Designing a minibinder against TATA-box-binding protein

The binder covers a broad β-sheet face of TATA-box-binding protein, where valines, leucines, threonines and asparagines are bordered by phenylalanines and many basic side chains.

Target sequence: MMTPSQAQPSSVPQSQIMTMSPSTPGPPMTPVDMGGSVPQLQNIVSTVNLGCKLDLKKIALHARNAEYNPKRFAAVIMRIREPRTTALIFSSGKMVCTGAKSEEDSRLAARKYARIIQKLGFPAKFLDFKIQNMVGSCDVKFPIRLEGLVLTHGQFSSYEPELFPGLIYRMVKPRIVLLIFVSGKVVLTGNIY

Starting binder, 88 residues: VKVKRKLLRQKKEELKELVKRLNDDDVSEKQRDKLEIAIAVADDLFEFLLDAFGDDDDDDDDEEVEVDEIELAGKIASYEQMIDRLEQ

Structure prediction before any mutation:
Amino acid sequence: MMTPSQAQPSSVPQSQIMTMSPSTPGPPMTPVDMGGSVPQLQNIVSTVNLGCKLDLKKIALHARNAEYNPKRFAAVIMRIREPRTTALIFSSGKMVCTGAKSEEDSRLAARKYARIIQKLGFPAKFLDFKIQNMVGSCDVKFPIRLEGLVLTHGQFSSYEPELFPGLIYRMVKPRIVLLIFVSGKVVLTGNIY
Amino acid sequence: VKVKRKLLRQKKEELKELVKRLNDDDVSEKQRDKLEIAIAVADDLFEFLLDAFGDDDDDDDDEEVEVDEIELAGKIASYEQMIDRLEQ
């Protein structure tokens, strides 16, 4: 979804949400019109390959901010405060970083984890860093009737308010998941750039 | 926003299932990569809920706690997206 002003120096308009004919704006692709605003980033998931096999027991013994429970799953959980993130580090050398609010911070955090692994004596590299998912939020600034959305868009909607008060809307084109709240808050995830 | 302990129990079981899938010897390298990402995101959601309830061994599914709406929604949305990618 793009507005006439989405060309914030040209990076937004051509590929991000969708491009409609310039002569007539089409109907909104989402079940709620968000006015073309750019979502505020809330969470970024990234991966990097450290390029070497890792001894997870050794990491857990010598790293102060590491947790390892092999009966639960075969990864070390590590956290740093700046950027505030969490990493899962697998014995294959693959690492998943979550919690950053910008691509720059996700890359910086992943580099800090890699340096921690290097200081423990592993020949860690920094290969194939990739952003895997972005979560953004926006506020339409008016209440949303979730029951009405379920009735009109039922095939795409999951709404179980006793379990969770938001409506989960699964868009197919583009492939985006939205969480929509009565308050007018909307959270979206997928390739939102 | 208020959430029920049932959600914590459900996400715990879903995380366990993802881990079982990762440990399967027949998993392709591409599918293994997707599972690793999904497990990281699932664990983040589970631990957020666990911190809110204080434990995961109580069977009172109707117990409610208050959590930050945007933070929870972001974790659920990310989890749902990772699950969707696994099934492609």

All structures and binding effects described here are computed, with nothing measured. Each candidate is made from, and compared with, the best design so far, called the incumbent.

1. D43T, in helix 2, is predicted to be neutral. The aspartate forms a salt bridge with target R72 and touches F73, whereas threonine meets target L88. Binder E47 also loses its bridge to R72, so these pairings appear dispensable here. The starting design remains the incumbent.

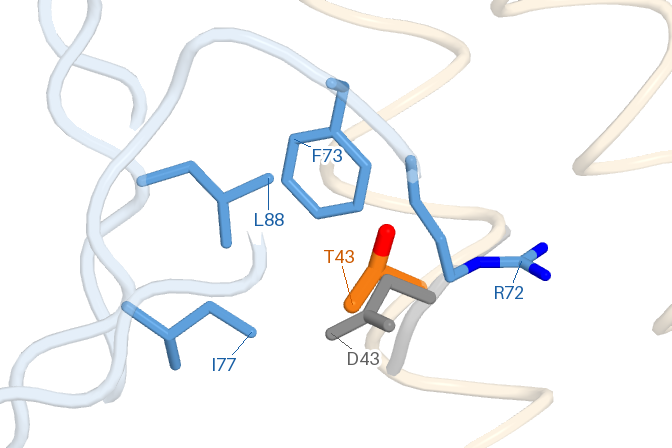
D43T near target R72, F73 and L88, with the old side chain gray, the new one orange and target residues blue. Throughout, dashed lines are the polar contacts of just the one model drawn; only those that persist from model to model count as bonds in the text.

2. With A77N, in helix 3, predicted affinity decreases. Alanine rests against target T189, and the variant cannot be placed reliably. A larger, polar side chain may not fit so close to the sheet, and A77 stays.

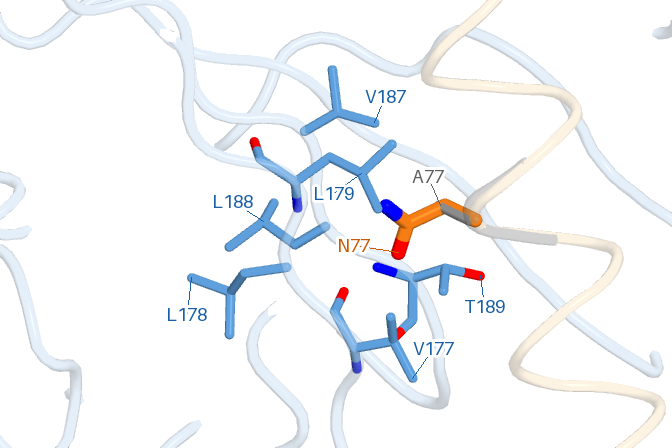
A77N laid onto the earlier design's pose, near target V177, L179, V187 and T189.

3. D43W is expected to hurt and is dropped. No dependable model shows what replaces the contacts with target R72 and F73. Since threonine is tolerated, tryptophan's bulk is a likelier cause than the lost charge.

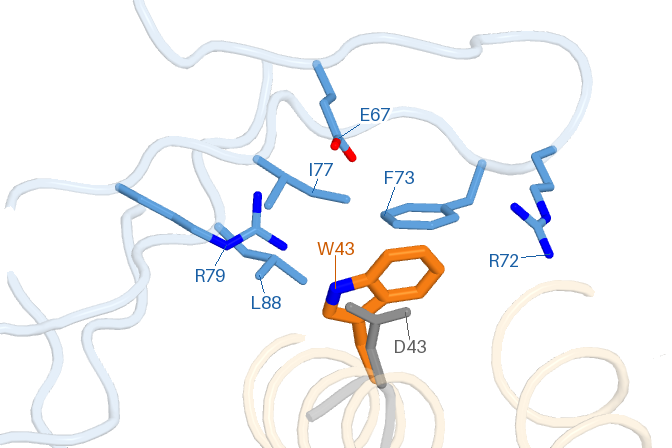
D43W among target E67, R72, F73 and R79.

4. K4P, in strand 1, is predicted to be beneficial and enters the incumbent. Contact shifts from target E162 to L163, a nonpolar partner that plausibly suits the proline ring. The gain comes although binder R85 loses a hydrogen bond to target N133.

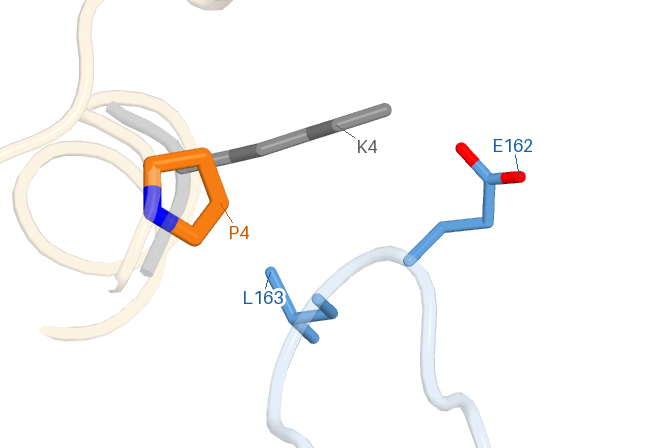
K4P beside target E162 and L163.

5. Predicted binding is stronger with V1M, which is carried forward. In the same strand, valine touches target P165, while the longer methionine also reaches F181. This added nonpolar contact may outweigh the one lost between binder A73 and target L179.

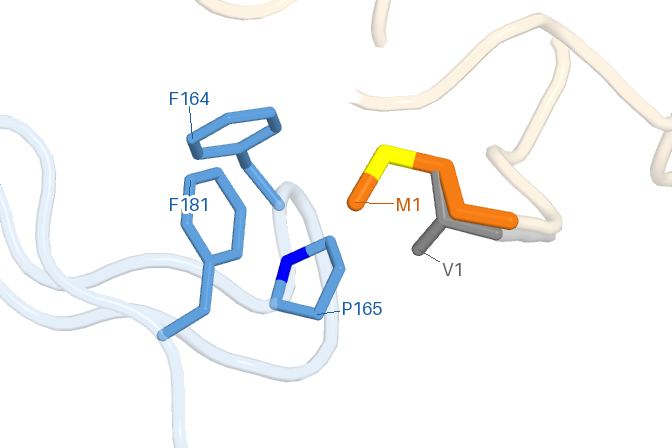
V1M with target F164, P165 and F181.

6. I70V and A73G, both in helix 3, are together superior by the score and are kept. V70 retains target Q42 and adds K185, while glycine only grazes target F181 and V187, where alanine rested. Hydrogen bonds appear from binder E69 to target S183 and from binder Q81 to target N133. Smaller residues may let the helix settle differently, but neither substitution can be credited alone.

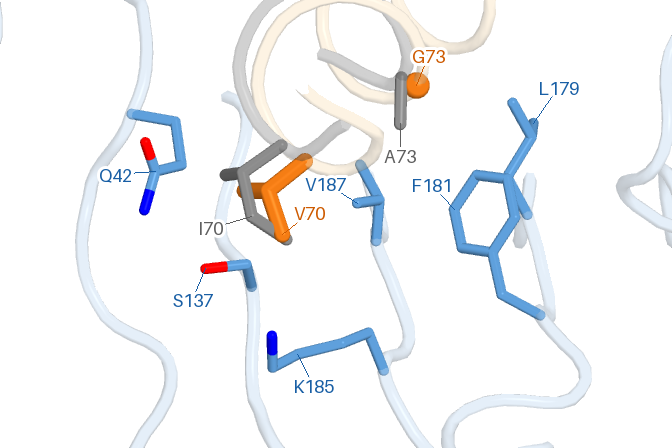
I70V and A73G near target Q42, F181, K185 and V187.

7. Combining E36L, I37N and R85I sharply decreases predicted affinity, so the incumbent stands. Beforehand, binder E36 lies against target F90, I37 against target T47 and Q132, and R85 hydrogen-bonds to that same glutamine. The variant's placement is uncertain, and the blame cannot be divided.

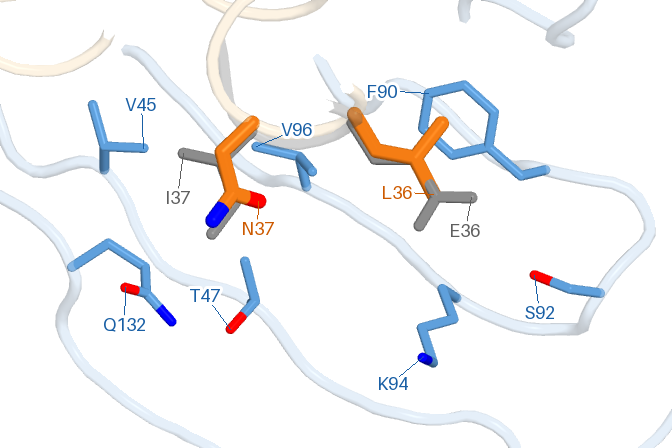
I37N and E36L with target T47, F90, K94 and Q132.

8. Q81M, in helix 3, is expected to help and is adopted. Glutamine hydrogen-bonds to target N133, T189 and the G190 backbone; methionine instead lies along target R175, I176, V177 and T189. This partly hydrophobic patch seems to reward a flexible nonpolar chain more than those hydrogen bonds.

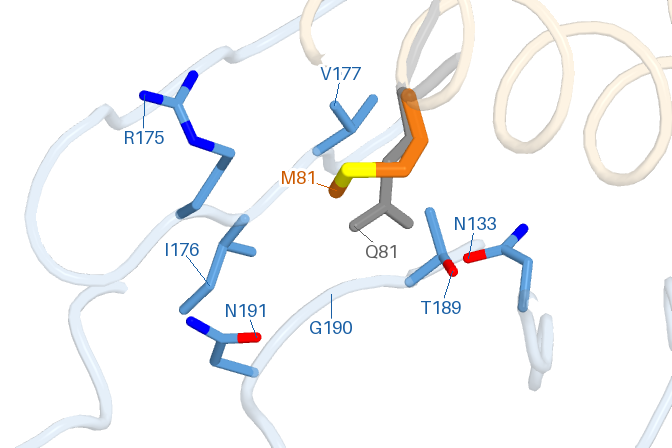
Q81M among target N133, R175, I176, V177 and T189.

9. E36R, in helix 2, leaves predicted affinity about the same and is not kept. Arginine preserves contact with target F90, which binder L22 now touches too. It also meets target K94, where repulsion between positive charges may cancel the extra packing.

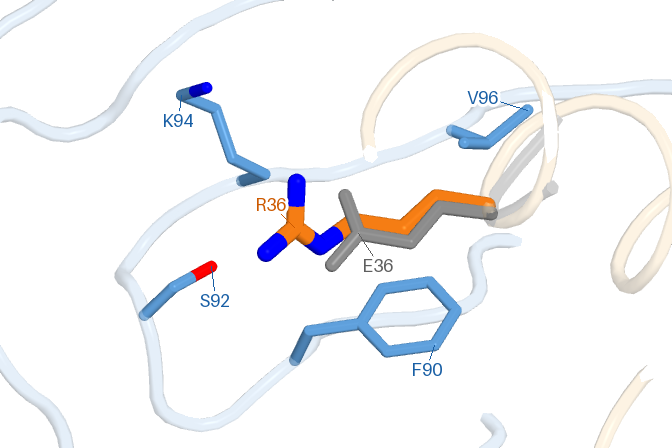
E36R beside target F90 and K94.

10. I37P is predicted to be strongly deleterious and is discarded. The position keeps target T47 and trades Q132 for V96, and new contacts appear elsewhere, so the contacts hardly explain the drop. Proline lacks a backbone NH and probably disturbs helix 2.

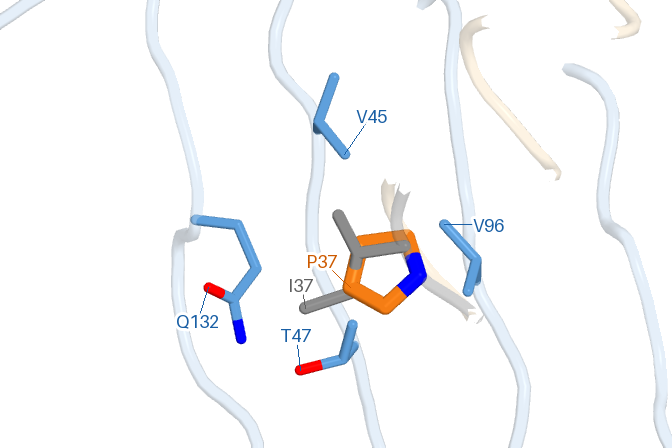
I37P near target T47, V96 and Q132.

11. With V70R, M82I and D84K, all in helix 3, predicted affinity increases, giving a new incumbent. R70 keeps valine's contacts with target Q42 and K185, despite the latter's like charge, and adds hydrogen bonds to Q40 and S137. I82 only brushes target N133, which methionine rested against. K84 exchanges a salt bridge with target R175 for a hydrogen bond to the M171 backbone, while still touching R175. Binder I39 and A77 also gain contact with target F73 and V135, respectively. The improvement belongs to the set.

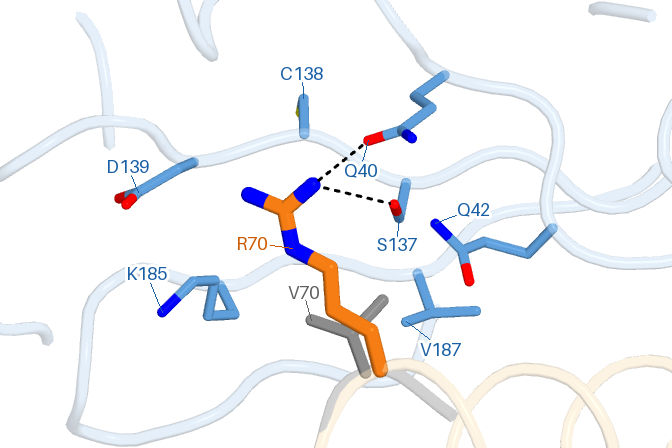
V70R with target Q40, Q42, S137 and K185.

12. S78Y is far inferior by the score, so serine stays in helix 3. Its hydrogen bonds to target N43 and N133 give way to tyrosine contacts with V45, N133 and V135. Binder V41, R70 and A77 each lose a contact, suggesting that the ring props the surfaces apart.

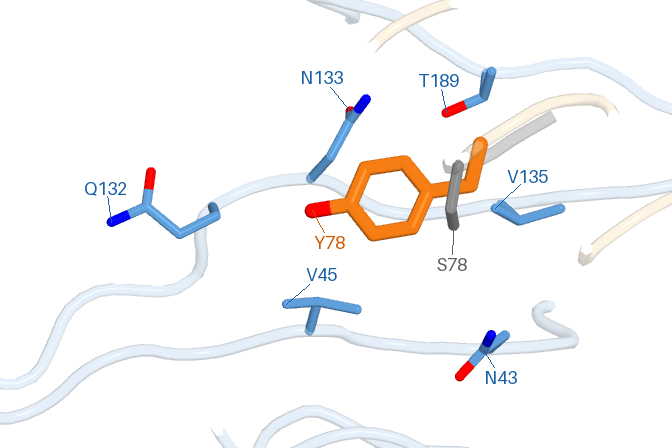
S78Y among target N43, V45, N133 and V135.

13. D61E is predicted to be neutral, and the incumbent is unchanged. Neither acid makes lasting contact with the target from this loop. A salt bridge appears between binder E29 and target K94, without evident benefit.

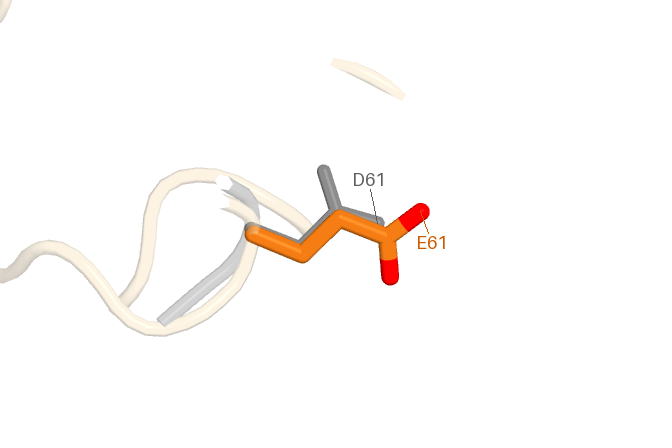
D61E, with no target residue close enough to draw.

14. Predicted binding is essentially unchanged by D58G, which is not retained. This loop position has no persistent target partner before or after, which probably explains its tolerance.

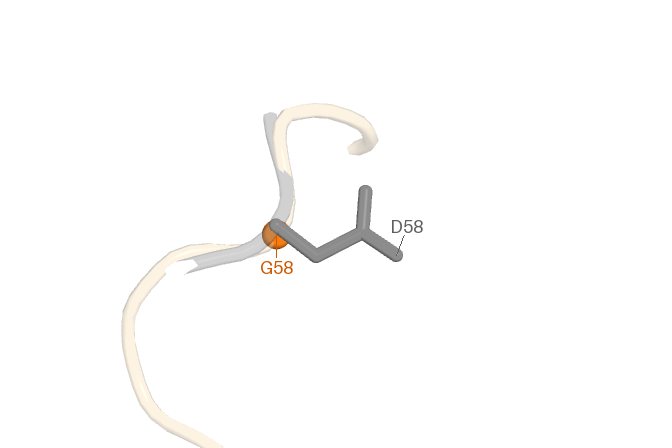
D58G, with no target residue within drawing range.

15. Pairing E36R with I37P is expected to hurt, and the pair is set aside. R36 again touches target F90 and K94, while P37 keeps target T47 but loses Q132. Despite gains elsewhere, binder L15, A40 and V41 lose target F73, L88 and V45, respectively. Candidates 9 and 10 point to proline as the likely cause.

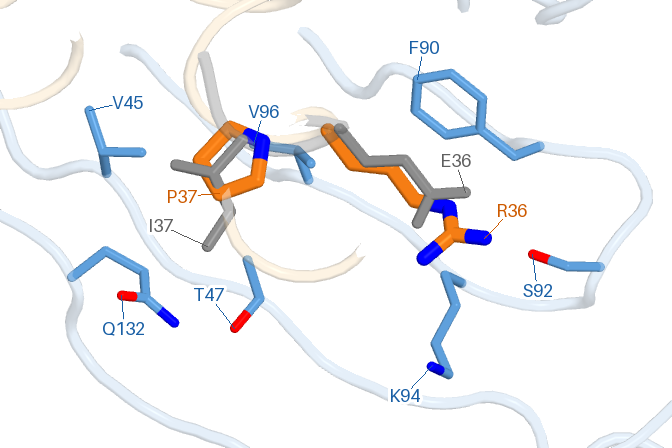
E36R and I37P near target T47, F90, K94 and Q132.

16. R70H makes predicted binding much weaker, so arginine remains. Histidine still touches target Q42 and K185 and hydrogen-bonds to S137, but the bond to Q40 is gone. Valine also lacked that bond in earlier incumbents, so the ring's rigid shape may matter alongside its shorter reach.

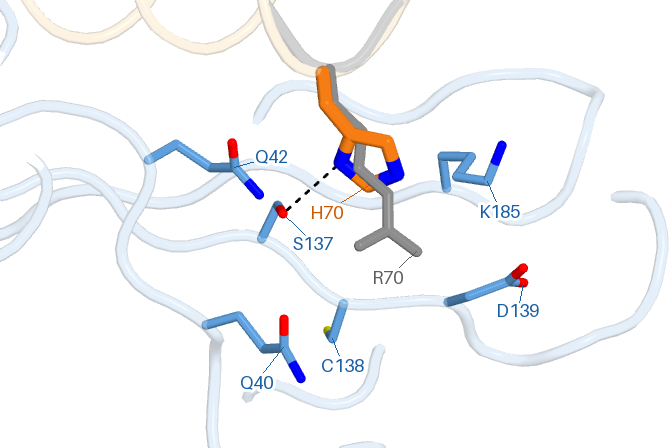
R70H with target Q40, Q42, S137 and K185.

17. E36D, D44L and M81V together are predicted to be highly deleterious, and none is kept. In the incumbent, E36 meets target F90, D44 skims target T86 and T98, and M81 spans the patch around target V177 and T189. The variant has no trustworthy bound arrangement. Shortening positions 36 and 81 could cost packing, but no substitution is isolated.

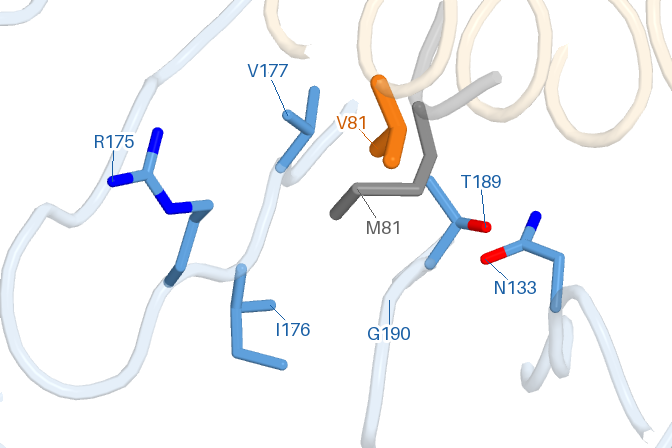
M81V near target R175, I176, V177 and T189.

18. V41E, in helix 2, greatly decreases predicted affinity and is rejected. Valine sits against target V45, whereas glutamate makes only glancing contact with V45 and T98. A charge probably suits this nonpolar spot poorly. Although polar contacts appear elsewhere, binder R70 loses its bond to target Q40, and binder A77 loses target V135.

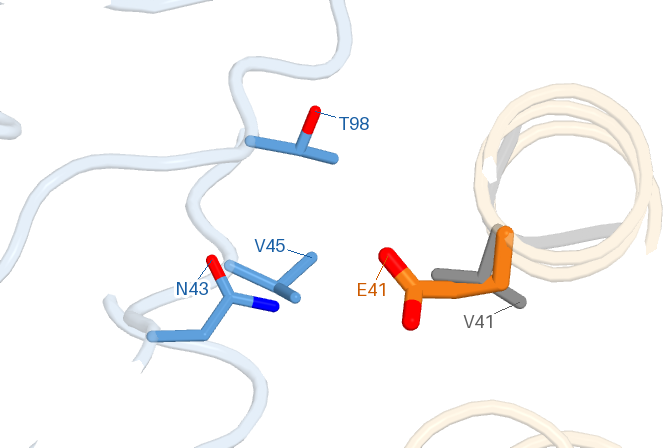
V41E beside target N43, V45 and T98.

The best design overall is candidate 11, with much stronger predicted binding than the start. It carries V1M, K4P, I70R (by way of valine), A73G, Q81M, M82I and D84K.

Final sequence: MKVPRKLLRQKKEELKELVKRLNDDDVSEKQRDKLEIAIAVADDLFEFLLDAFGDDDDDDDDEEVEVDERELGGKIASYEMIIKRLEQ

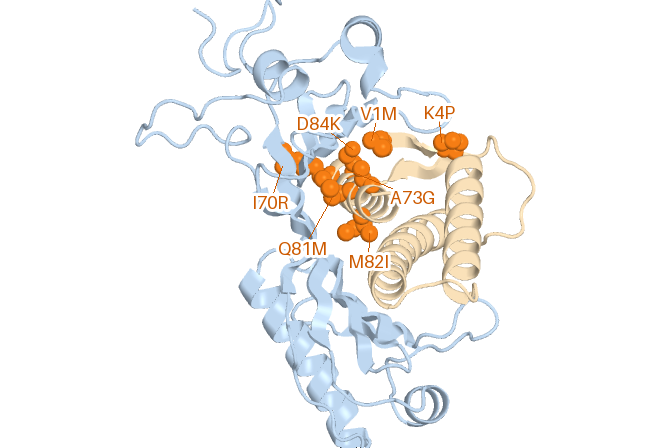
The final complex, with the target pale blue, the binder pale orange and side chains that differ from the start as orange spheres.

The predictions favor a binder that lays helices 2 and 3 across the sheet. In helix 2, nonpolar I37, A40 and V41 cover target T47, V96 and V45, flanked by acidic D33, D43 and E47 facing target K94, R72 and R79, although position 43 also accepts threonine. At the binder's N terminus, methionine at 1 and proline at 4 suit the hydrophobic edge formed by target L163, P165 and F181.

In helix 3, the predictions favor small residues near the sheet, namely alanine at 77 and a hydrogen-bonding serine at 78. Longer side chains suit the flanks, with arginine at 70 reaching target Q40 and S137, and methionine at 81 covering target V177. Binder G73, I82 and K84 are supported only as parts of combinations, while the loop substitutions at 58 and 61 matter little. The predictions argue against large rings at 43 or 78, asparagine at 77, histidine in place of arginine at 70, a negative charge at 41 and proline at 37.